Reading a series of minibinder mutants against RsfS

The target is the ribosomal silencing factor RsfS.

Target sequence: MRAPTLAKRIAELTLSKKAQDVVIMDLRGLTSIADFFVVCSADSDPQVRAIADAVEEGMDKKGSVPWHRESGSANWVLLDYVDVVLHVFHKNTRPFYNLEKLWGDAVFEHVSDEKPAPAKTRSRTARPAAKAKPRRRIAS

Starting minibinder sequence: QRRGKAYRLFKKGLERPGFDPLTLITFLAGYVERNPDEFSKETYDELLSLFRKALRDKDEKEIKEASERFNKIARDWVESQ

Folding the sequences together gives this model.
Amino acid sequence: MRAPTLAKRIAELTLSKKAQDVVIMDLRGLTSIADFFVVCSADSDPQVRAIADAVEEGMDKKGSVPWHRESGSANWVLLDYVDVVLHVFHKNTRPFYNLEKLWGDAVFEHVSDEKPAPAKTRSRTARPAAKAKPRRRIAS
Amino acid sequence: QRRGKAYRLFKKGLERPGFDPLTLITFLAGYVERNPDEFSKETYDELLSLFRKALRDKDEKEIKEASERFNKIARDWVESQ
Repeated sequence: MRAPTLAKRIAELTLSKKAQDVVIMDLRGLTSIADFFVVCSADSDPQVRAIADAVEEGMDKKGSVPWHRESGSANWVLLDYVDVVLHVFHKNTRPFYNLEKLWGDAVFEHVSDEKPAPAKTRSRTARPAAKAKPRRRIAS
Repeated sequence: QRRGKAYRLFKKGLERPGFDPLTLITFLAGYVERNPDEFSKETYDELLSLFRKALRDKDEKEIKEASERFNKIARDWVESQ
């Protein structure tokens, strides 16, 4: 599986367990550590584990096994899929490490599971071309 | 600031309950690449000492894997200069 597609799939799997502030960081050309990081937040340590478990399970069904997964009690769990590294943080831990600032020159994609807003924008845009559903997800 | 940000963040990570060595090492690798002037031989020796002390209660496999990754950071740092 190609690294951009892998990163996207991992990000979507985190959303299945209500991960928040999900960001894909494109590191290609900046480092040899990985092609992408996926970074997300959870509200509790059990949710950190639940997100990591869901990603590992979903990836295993596609025949992907991480190079490494930490199993300890954690406010920060890492799944290393070689080209893509997932970081699941407790929301209070994420700002201490601030991977976004460390890699501030990366290309960032914010990933959301938000459904299209039902009323306002669609009603206001009566023009035909505007009715095309946006293909992009809206980052929060 | 006698010590760099990566040292302080790494040390704080090691002090948390249930810390995970490989997560912290992956972070450190990125920090070394982005902030090479913060890392002298002395800084590496200090981090290594902290790391080995924190690993005392981990099993042999964890110690081996974490140590190999830590040593790779040192090699990659030298090669990136």

Nothing here was measured in a lab: both the structures and the effects of the mutations are computer predictions.

What does F27L do to the starting design, the first parent sequence? Phe27, in the binder's second helix, rests against the target's Trp76, Tyr97, Leu99 and Leu102.

Result: Predicted affinity is lower, and Phe27 stays. The mutant cannot be placed reliably on the target, so its contacts are unknown. Leucine is also hydrophobic, but it probably cannot span this aromatic and aliphatic patch as a flat ring does.

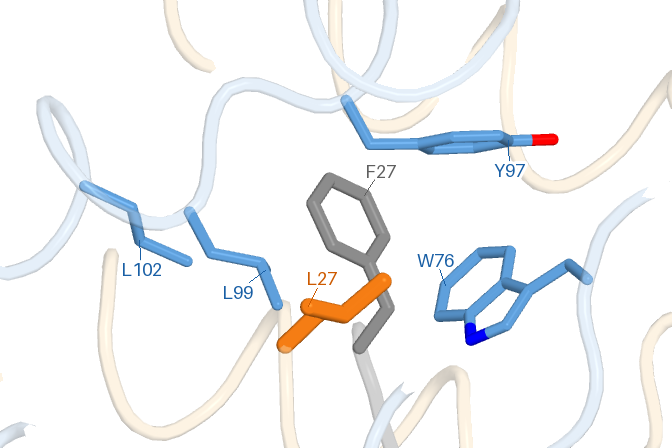
F27L is shown with the old side chain in gray, the new one in orange, and target residues Trp76, Tyr97, Leu99 and Leu102 in blue. Only one of the repeated predictions is pictured each time, with dashes for its possible hydrogen bonds; the text goes by what most predictions agree on, which may be fewer bonds.

How does Y31V fare, one turn along the same helix? The binder's Tyr31 lies against Leu102 of the target.

Result: Predicted affinity is much higher, and this mutant becomes the parent sequence. Val31 still meets Leu102, but the binder shifts. Its Lys12 gains a hydrogen bond to the backbone of target Phe96, and its Phe19 reaches target Trp76 and Tyr97. Binder Leu9 leaves Phe96 and Tyr97, and binder Leu24 leaves Trp76. The smaller side chain may let the whole binder settle into a better position.

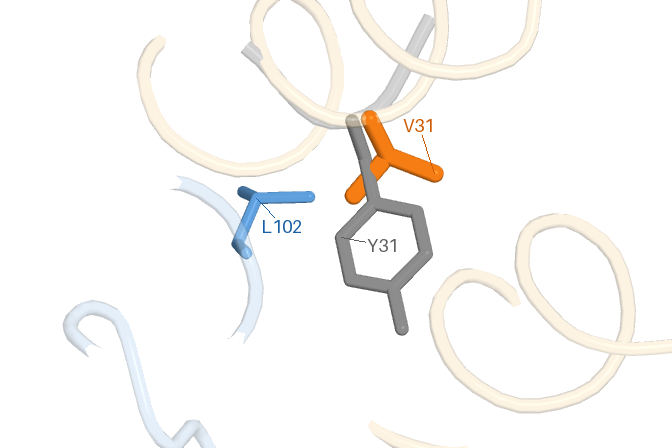
Y31V is shown beside target Leu102.

What follows from D57S? Asp57 sits in a binder loop and only grazes the target's Trp67.

Result: The mutation is computed to be favorable and is carried forward. Ser57 makes light contact with target Trp67 and His68, too little to explain the gain. A small, neutral side chain may be easier to accommodate here than a charged one.

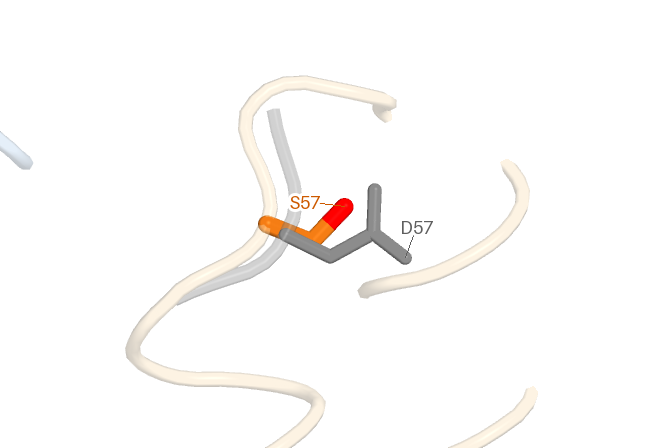
D57S is shown with no target residue close enough to draw.

What happens with the charge reversal R34D? Arg34, in the binder's second helix, lies against target Leu102 and Trp103, hydrogen-bonds to the Leu102 backbone and forms a salt bridge with target Asp105.

Result: The mutant underperforms in silico by a wide margin and is set aside. No dependable binding arrangement emerges. Aspartate is probably too short to replace arginine's contacts, and its charge would be expected to repel Asp105.

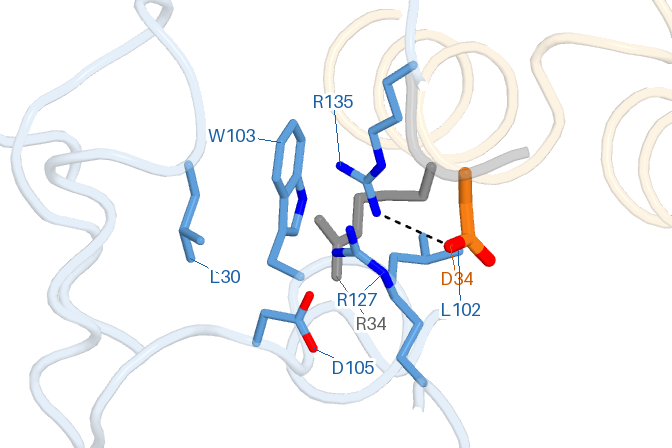
R34D is shown with target residues including Leu30, Leu102, Trp103 and Asp105.

Does G18S make a difference? Gly18, in a binder loop, has only a glancing contact with target Ser73.

Result: Predicted affinity is essentially unchanged, and the parent sequence keeps glycine. Ser18 finds no consistent partner, while binder Asp20 loses its packing and hydrogen bond with target Gly72. Those contacts appear to contribute little.

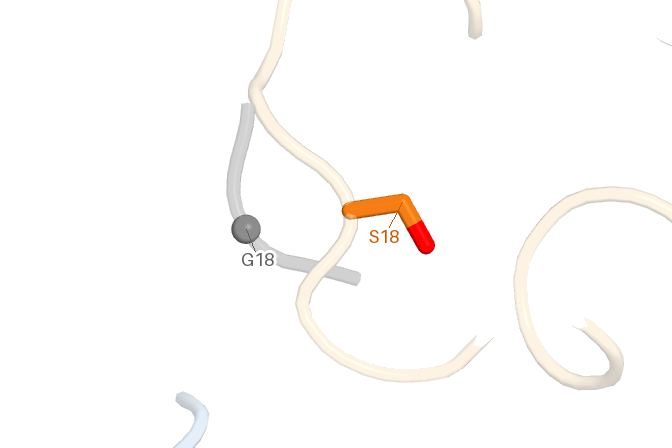
G18S is shown without target residues, as none lies near enough.

What about L55R, in the binder's third helix? Leu55 hydrogen-bonds through its backbone to target Trp67 and His68, and leans on target Arg137.

Result: L55R is predicted to stabilize the complex and joins the parent sequence. Arg55 keeps the backbone bonds, adds a salt bridge with target Asp80 and hydrogen-bonds to the backbones of target Ile33 and Val82. Binder Lys58 also gains a bond to the Trp67 backbone. Arginine's long, charged side chain likely satisfies polar groups that leucine cannot.

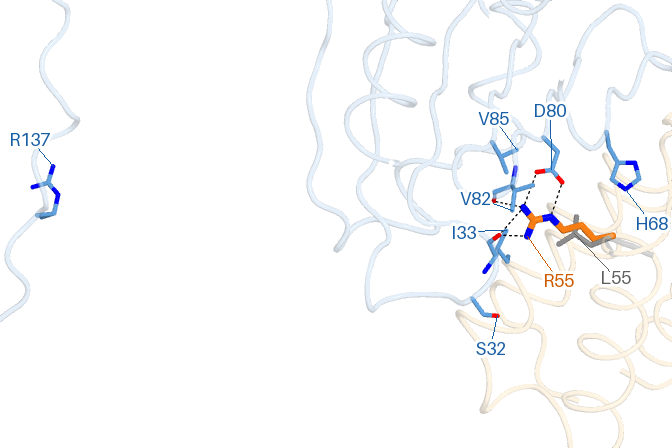
L55R is shown among target residues including Ile33, His68, Asp80, Val82 and Arg137.

How does the interface respond to L22F? Leu22, in the binder's second helix, contacts target His68 and Glu70, and its backbone hydrogen-bonds to Glu70.

Result: The change is computed to be unfavorable, so leucine remains. Phe22 touches both residues but lacks the hydrogen bond. Binder Phe19 and Ile63 gain contacts with target Asn75 and His68, respectively, while binder Ser57 and Lys58 lose their bonds to target His68 and Trp67. The bulkier ring may disturb hydrogen bonding along this target strand.

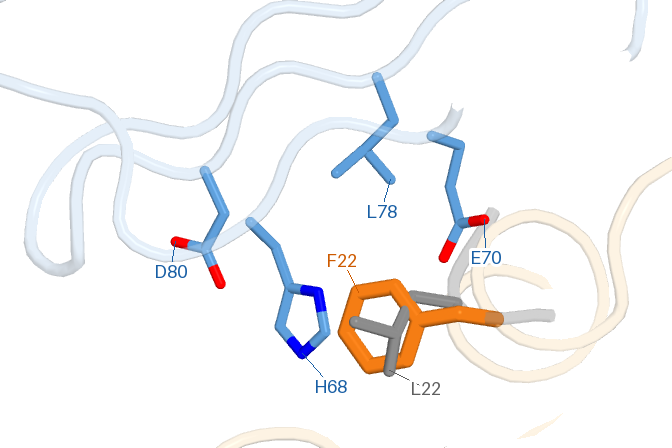
L22F is shown with the old binder laid onto the new pose, near target His68, Glu70, Leu78 and Asp80.

What does V31F bring? In the parent sequence, Val31 sits against target Leu102.

Result: Predicted affinity is far lower, and valine is retained. Phe31 still touches Leu102, but the binder moves. Its Glu33 and Arg52 gain bonds to target Ser32, and its Arg55 meets target Trp67. However, its Thr23 leaves target Trp76, and its Arg55 and Ser57 lose backbone bonds to target His68. Since both tyrosine and phenylalanine trail valine, ring bulk is a likelier problem than tyrosine's hydroxyl.

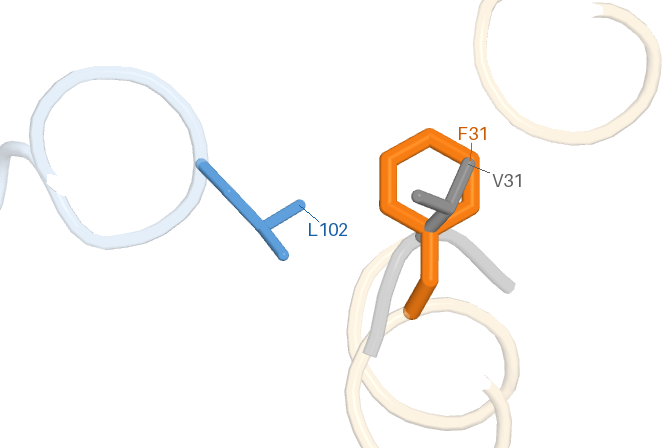
V31F is shown next to target Leu102.

What is the effect of adding a hydroxyl through F51Y? Phe51, in the binder's third helix, makes a hydrophobic contact with target Ile33.

Result: This mutant underperforms the parent sequence in silico and is dropped. Tyr51 only brushes Ile33. Despite new contacts elsewhere with target Asn75 and Trp67, binder Arg55 and Ser57 lose their bonds to target His68, and binder Lys58 loses its bond to Trp67. The polar hydroxyl probably fits this nonpolar contact poorly.

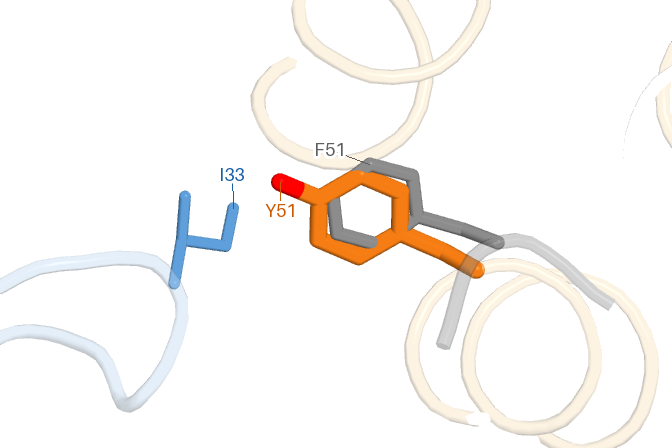
F51Y is shown alongside target Ile33.

Where does T23K lead? Thr23, in the binder's second helix, rests on target Trp76.

Result: The mutation is computed to be about neutral and is not adopted. Lys23 lies along target Trp76 and Leu78 and hydrogen-bonds to the Trp76 backbone. Meanwhile, binder Phe27 loses Trp76, and binder Arg55 loses its backbone bonds to target Trp67 and His68. The local gains and distant losses plausibly cancel.

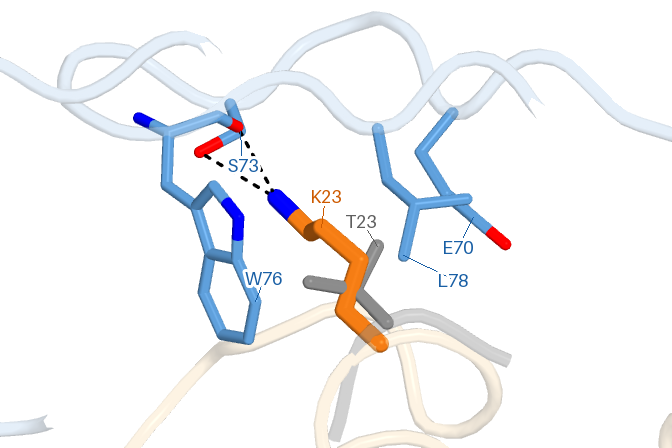
T23K is shown with target Glu70, Ser73, Trp76 and Leu78.

How does L48M compare with the parent sequence? Leu48, in the binder's third helix, has no persistent contact with the target.

Result: Predicted affinity is higher, and the mutation is kept. Met48 has no lasting target contact either, although binder Glu33 gains a hydrogen bond to the backbone of target Ser32. The effect seems indirect, perhaps because flexible methionine adjusts how the binder's helices fit together.

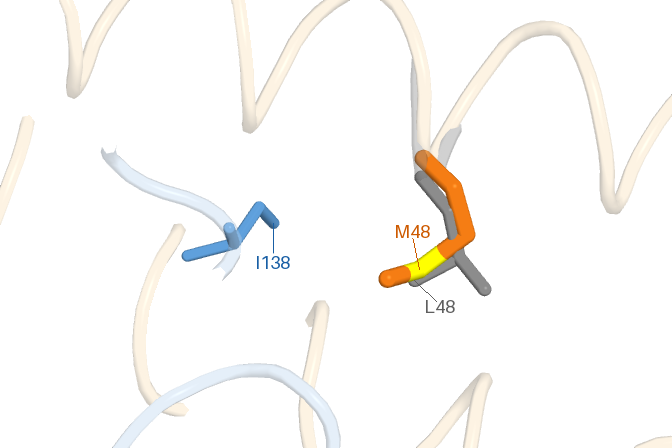
L48M is shown with target Ile138.

What happens when two arginines become tryptophans in R34W+R52W? Binder Arg34 engages target Leu102, Trp103 and Asp105, whereas Arg52, in the binder's third helix, just skims target Ser32.

Result: The pair is predicted to destabilize the complex severely, and neither mutation is kept. The modelled placement is too uncertain to reveal contacts. Losing the Arg34 salt bridge and hydrogen bond is a plausible cause, but the two mutations cannot be judged separately.

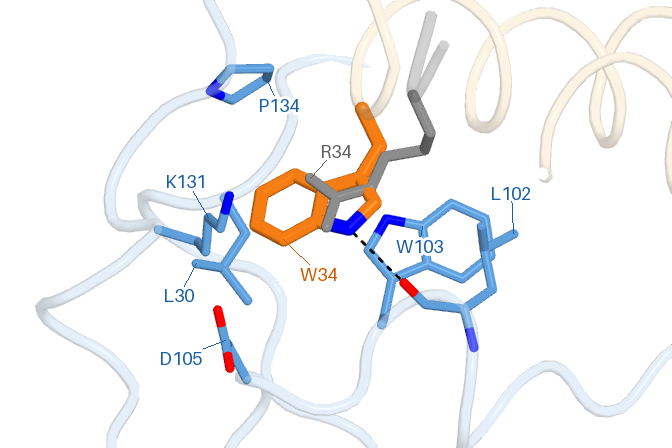
R34W is shown with target residues including Leu30, Leu102, Trp103 and Asp105.

What does G30K do? Gly30, in the binder's second helix, makes faint contact with target Ile33, Leu102 and Trp103.

Result: G30K is computed to be strongly unfavorable, so glycine stays. The prediction gives no trustworthy arrangement of the complex. Glycine may let the helix approach the target closely, whereas lysine would push bulk and charge into a hydrophobic surface.

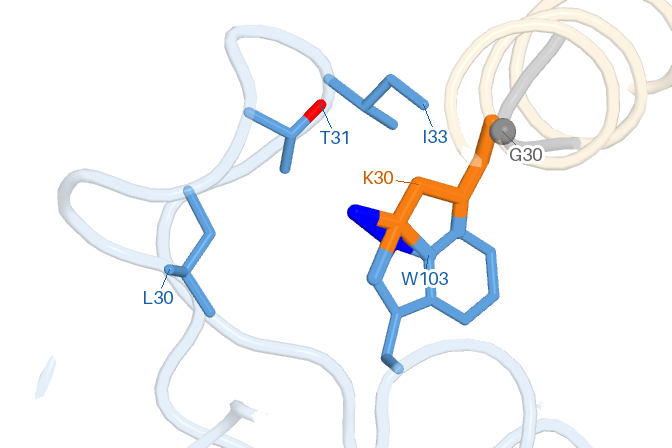
G30K is shown near target Leu30, Thr31, Ile33 and Trp103.

How does S57L play out? In the current parent sequence, the loop residue Ser57 hydrogen-bonds through its backbone to target His68.

Result: Predicted affinity is lower, and serine is retained. Leu57 lacks that bond and merely grazes target Trp67. Binder Asp20 and Phe27 also lose packing against target Gly72 and Leu102, respectively. With serine ahead of both aspartate and leucine, this loop seems to suit a small, uncharged polar residue.

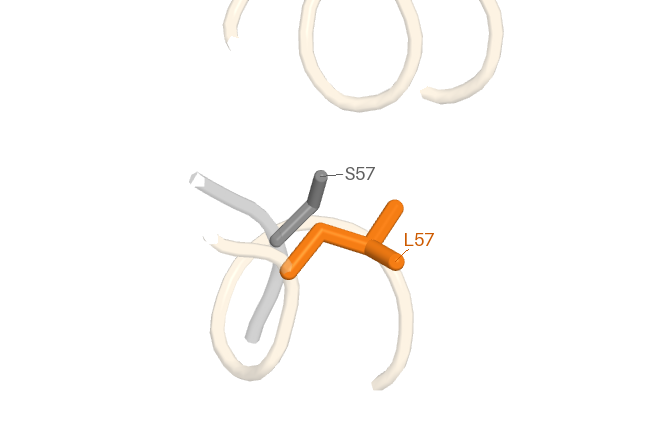
S57L is shown with no target residue within drawing range.

What comes of F19Y? Phe19, in a binder loop, nestles against the target's Trp76 and Tyr97.

Result: Mutant and parent sequence perform about equally in silico, so the mutation is not taken up. Tyr19 holds no consistent contact with the target, which suggests that the Phe19 ring contacts are dispensable.

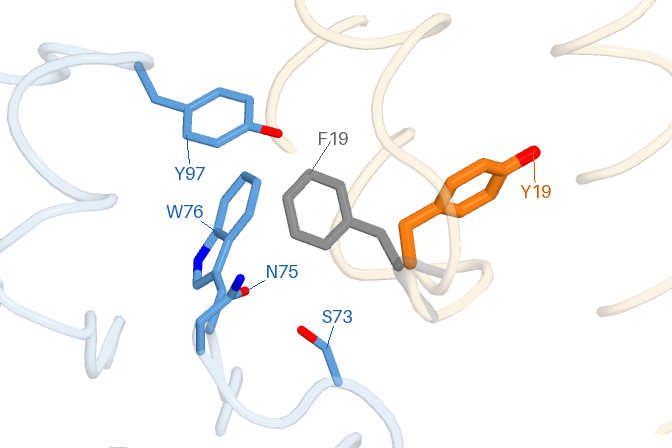
F19Y is shown with target Ser73, Asn75, Trp76 and Tyr97.

How does a branched hydrophobic residue fare in R34I? Binder Arg34 combines packing against target Leu102 and Trp103 with polar bonds to the Leu102 backbone and target Asp105.

Result: Predicted affinity is much lower, and arginine remains. Ile34 preserves the packing but makes neither polar bond. Binder Glu33 gains contact with target Ser32, while binder Thr23 loses its backbone bond to target Glu70. Taken with the aspartate and tryptophan mutants, this suggests that the site needs arginine's charged, hydrogen-bonding tip.

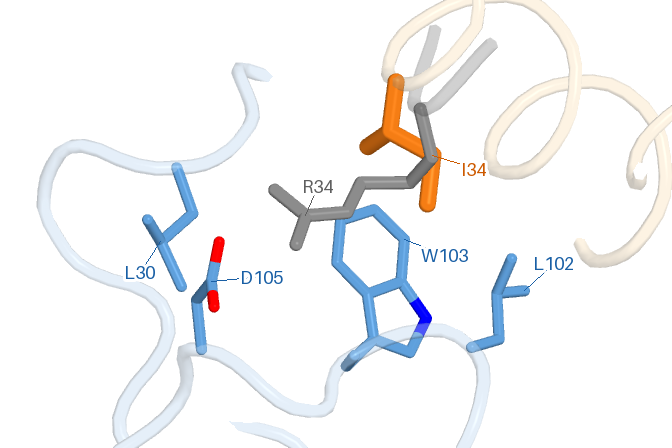
R34I is shown with target Leu30, Leu102, Trp103 and Asp105.

What does F19P+D20G do to the binder loop? Phe19 contacts target Trp76 and Tyr97. Binder Asp20 touches target Glu70 and Gly72, sits near the like charge of Glu70, and hydrogen-bonds to the backbones of target Ser71, Gly72 and Ser73.

Result: The double mutant outperforms the parent sequence in silico and replaces it. Pro19 rests on Trp76, and Gly20 only brushes Glu70 and Gly72. Binder Gly18 gains backbone hydrogen bonding with Ser73 and binder Arg16 reaches Tyr97, while binder Leu22 loses its packing against Glu70. A reshaped loop and relief of charge repulsion could both contribute, and neither mutation can be credited alone.

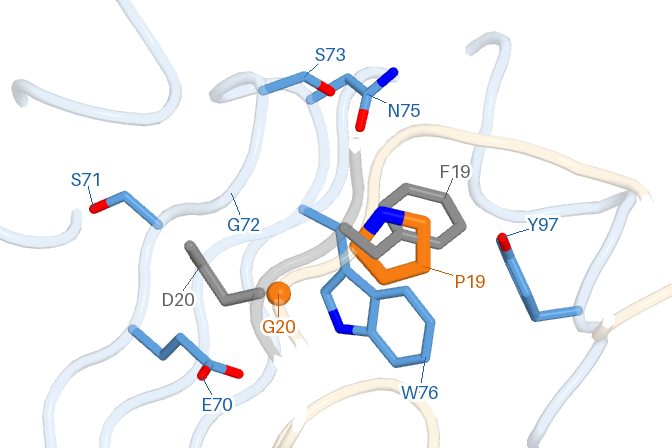
F19P+D20G is shown with target residues including Glu70, Gly72, Ser73, Trp76 and Tyr97.

The best design in the series carries F19P+D20G+Y31V+L48M+L55R+D57S. Its predicted affinity is far higher than that of the starting design, and its interface is modelled with confidence.

Final minibinder sequence: QRRGKAYRLFKKGLERPGPGPLTLITFLAGVVERNPDEFSKETYDELMSLFRKARRSKDEKEIKEASERFNKIARDWVESQ

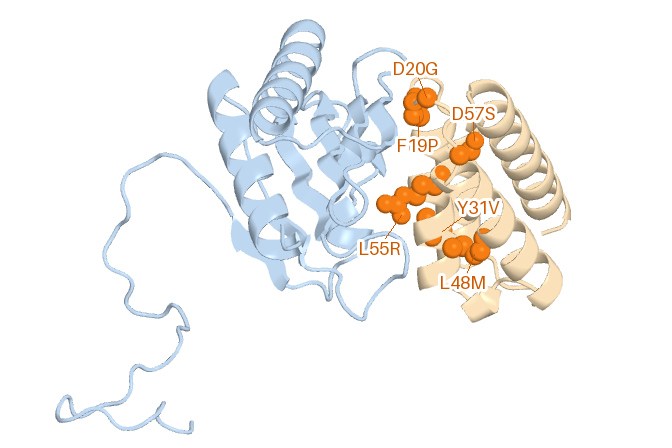
The whole final complex is shown with the target in pale blue, the binder in pale orange and the side chains that differ from the start as orange spheres.

Against RsfS, the predictions favor a binder whose second helix covers the hydrophobic surface formed by target Trp76, Leu78, Tyr97, Leu99, Leu102 and Trp103. That helix does best with an aromatic Phe27, a compact Val31 and a minimal Gly30, while its Thr23 and Thr26 lie against Leu78. Two binder arginines supply polar anchors: Arg34 pairs with target Asp105 and Arg55 with target Asp80, and both also bond to the target's backbone.

Around this core, the predictions favor nonpolar binder residues, Phe51 against target Ile33 and Leu22 against target His68, together with a small polar Ser57. They also prefer Met48, apparently for indirect reasons, and Pro19 with Gly20 as a pair. They argue against aromatic rings at binder positions 22 and 31, leucine at 27 or 57, lysine at 30, tyrosine at 51, and replacing Arg34. Several mutants with lower predicted affinity lose hydrogen bonds to target Trp67, His68 or Glu70, so any new contact should be weighed against what it costs along that strand.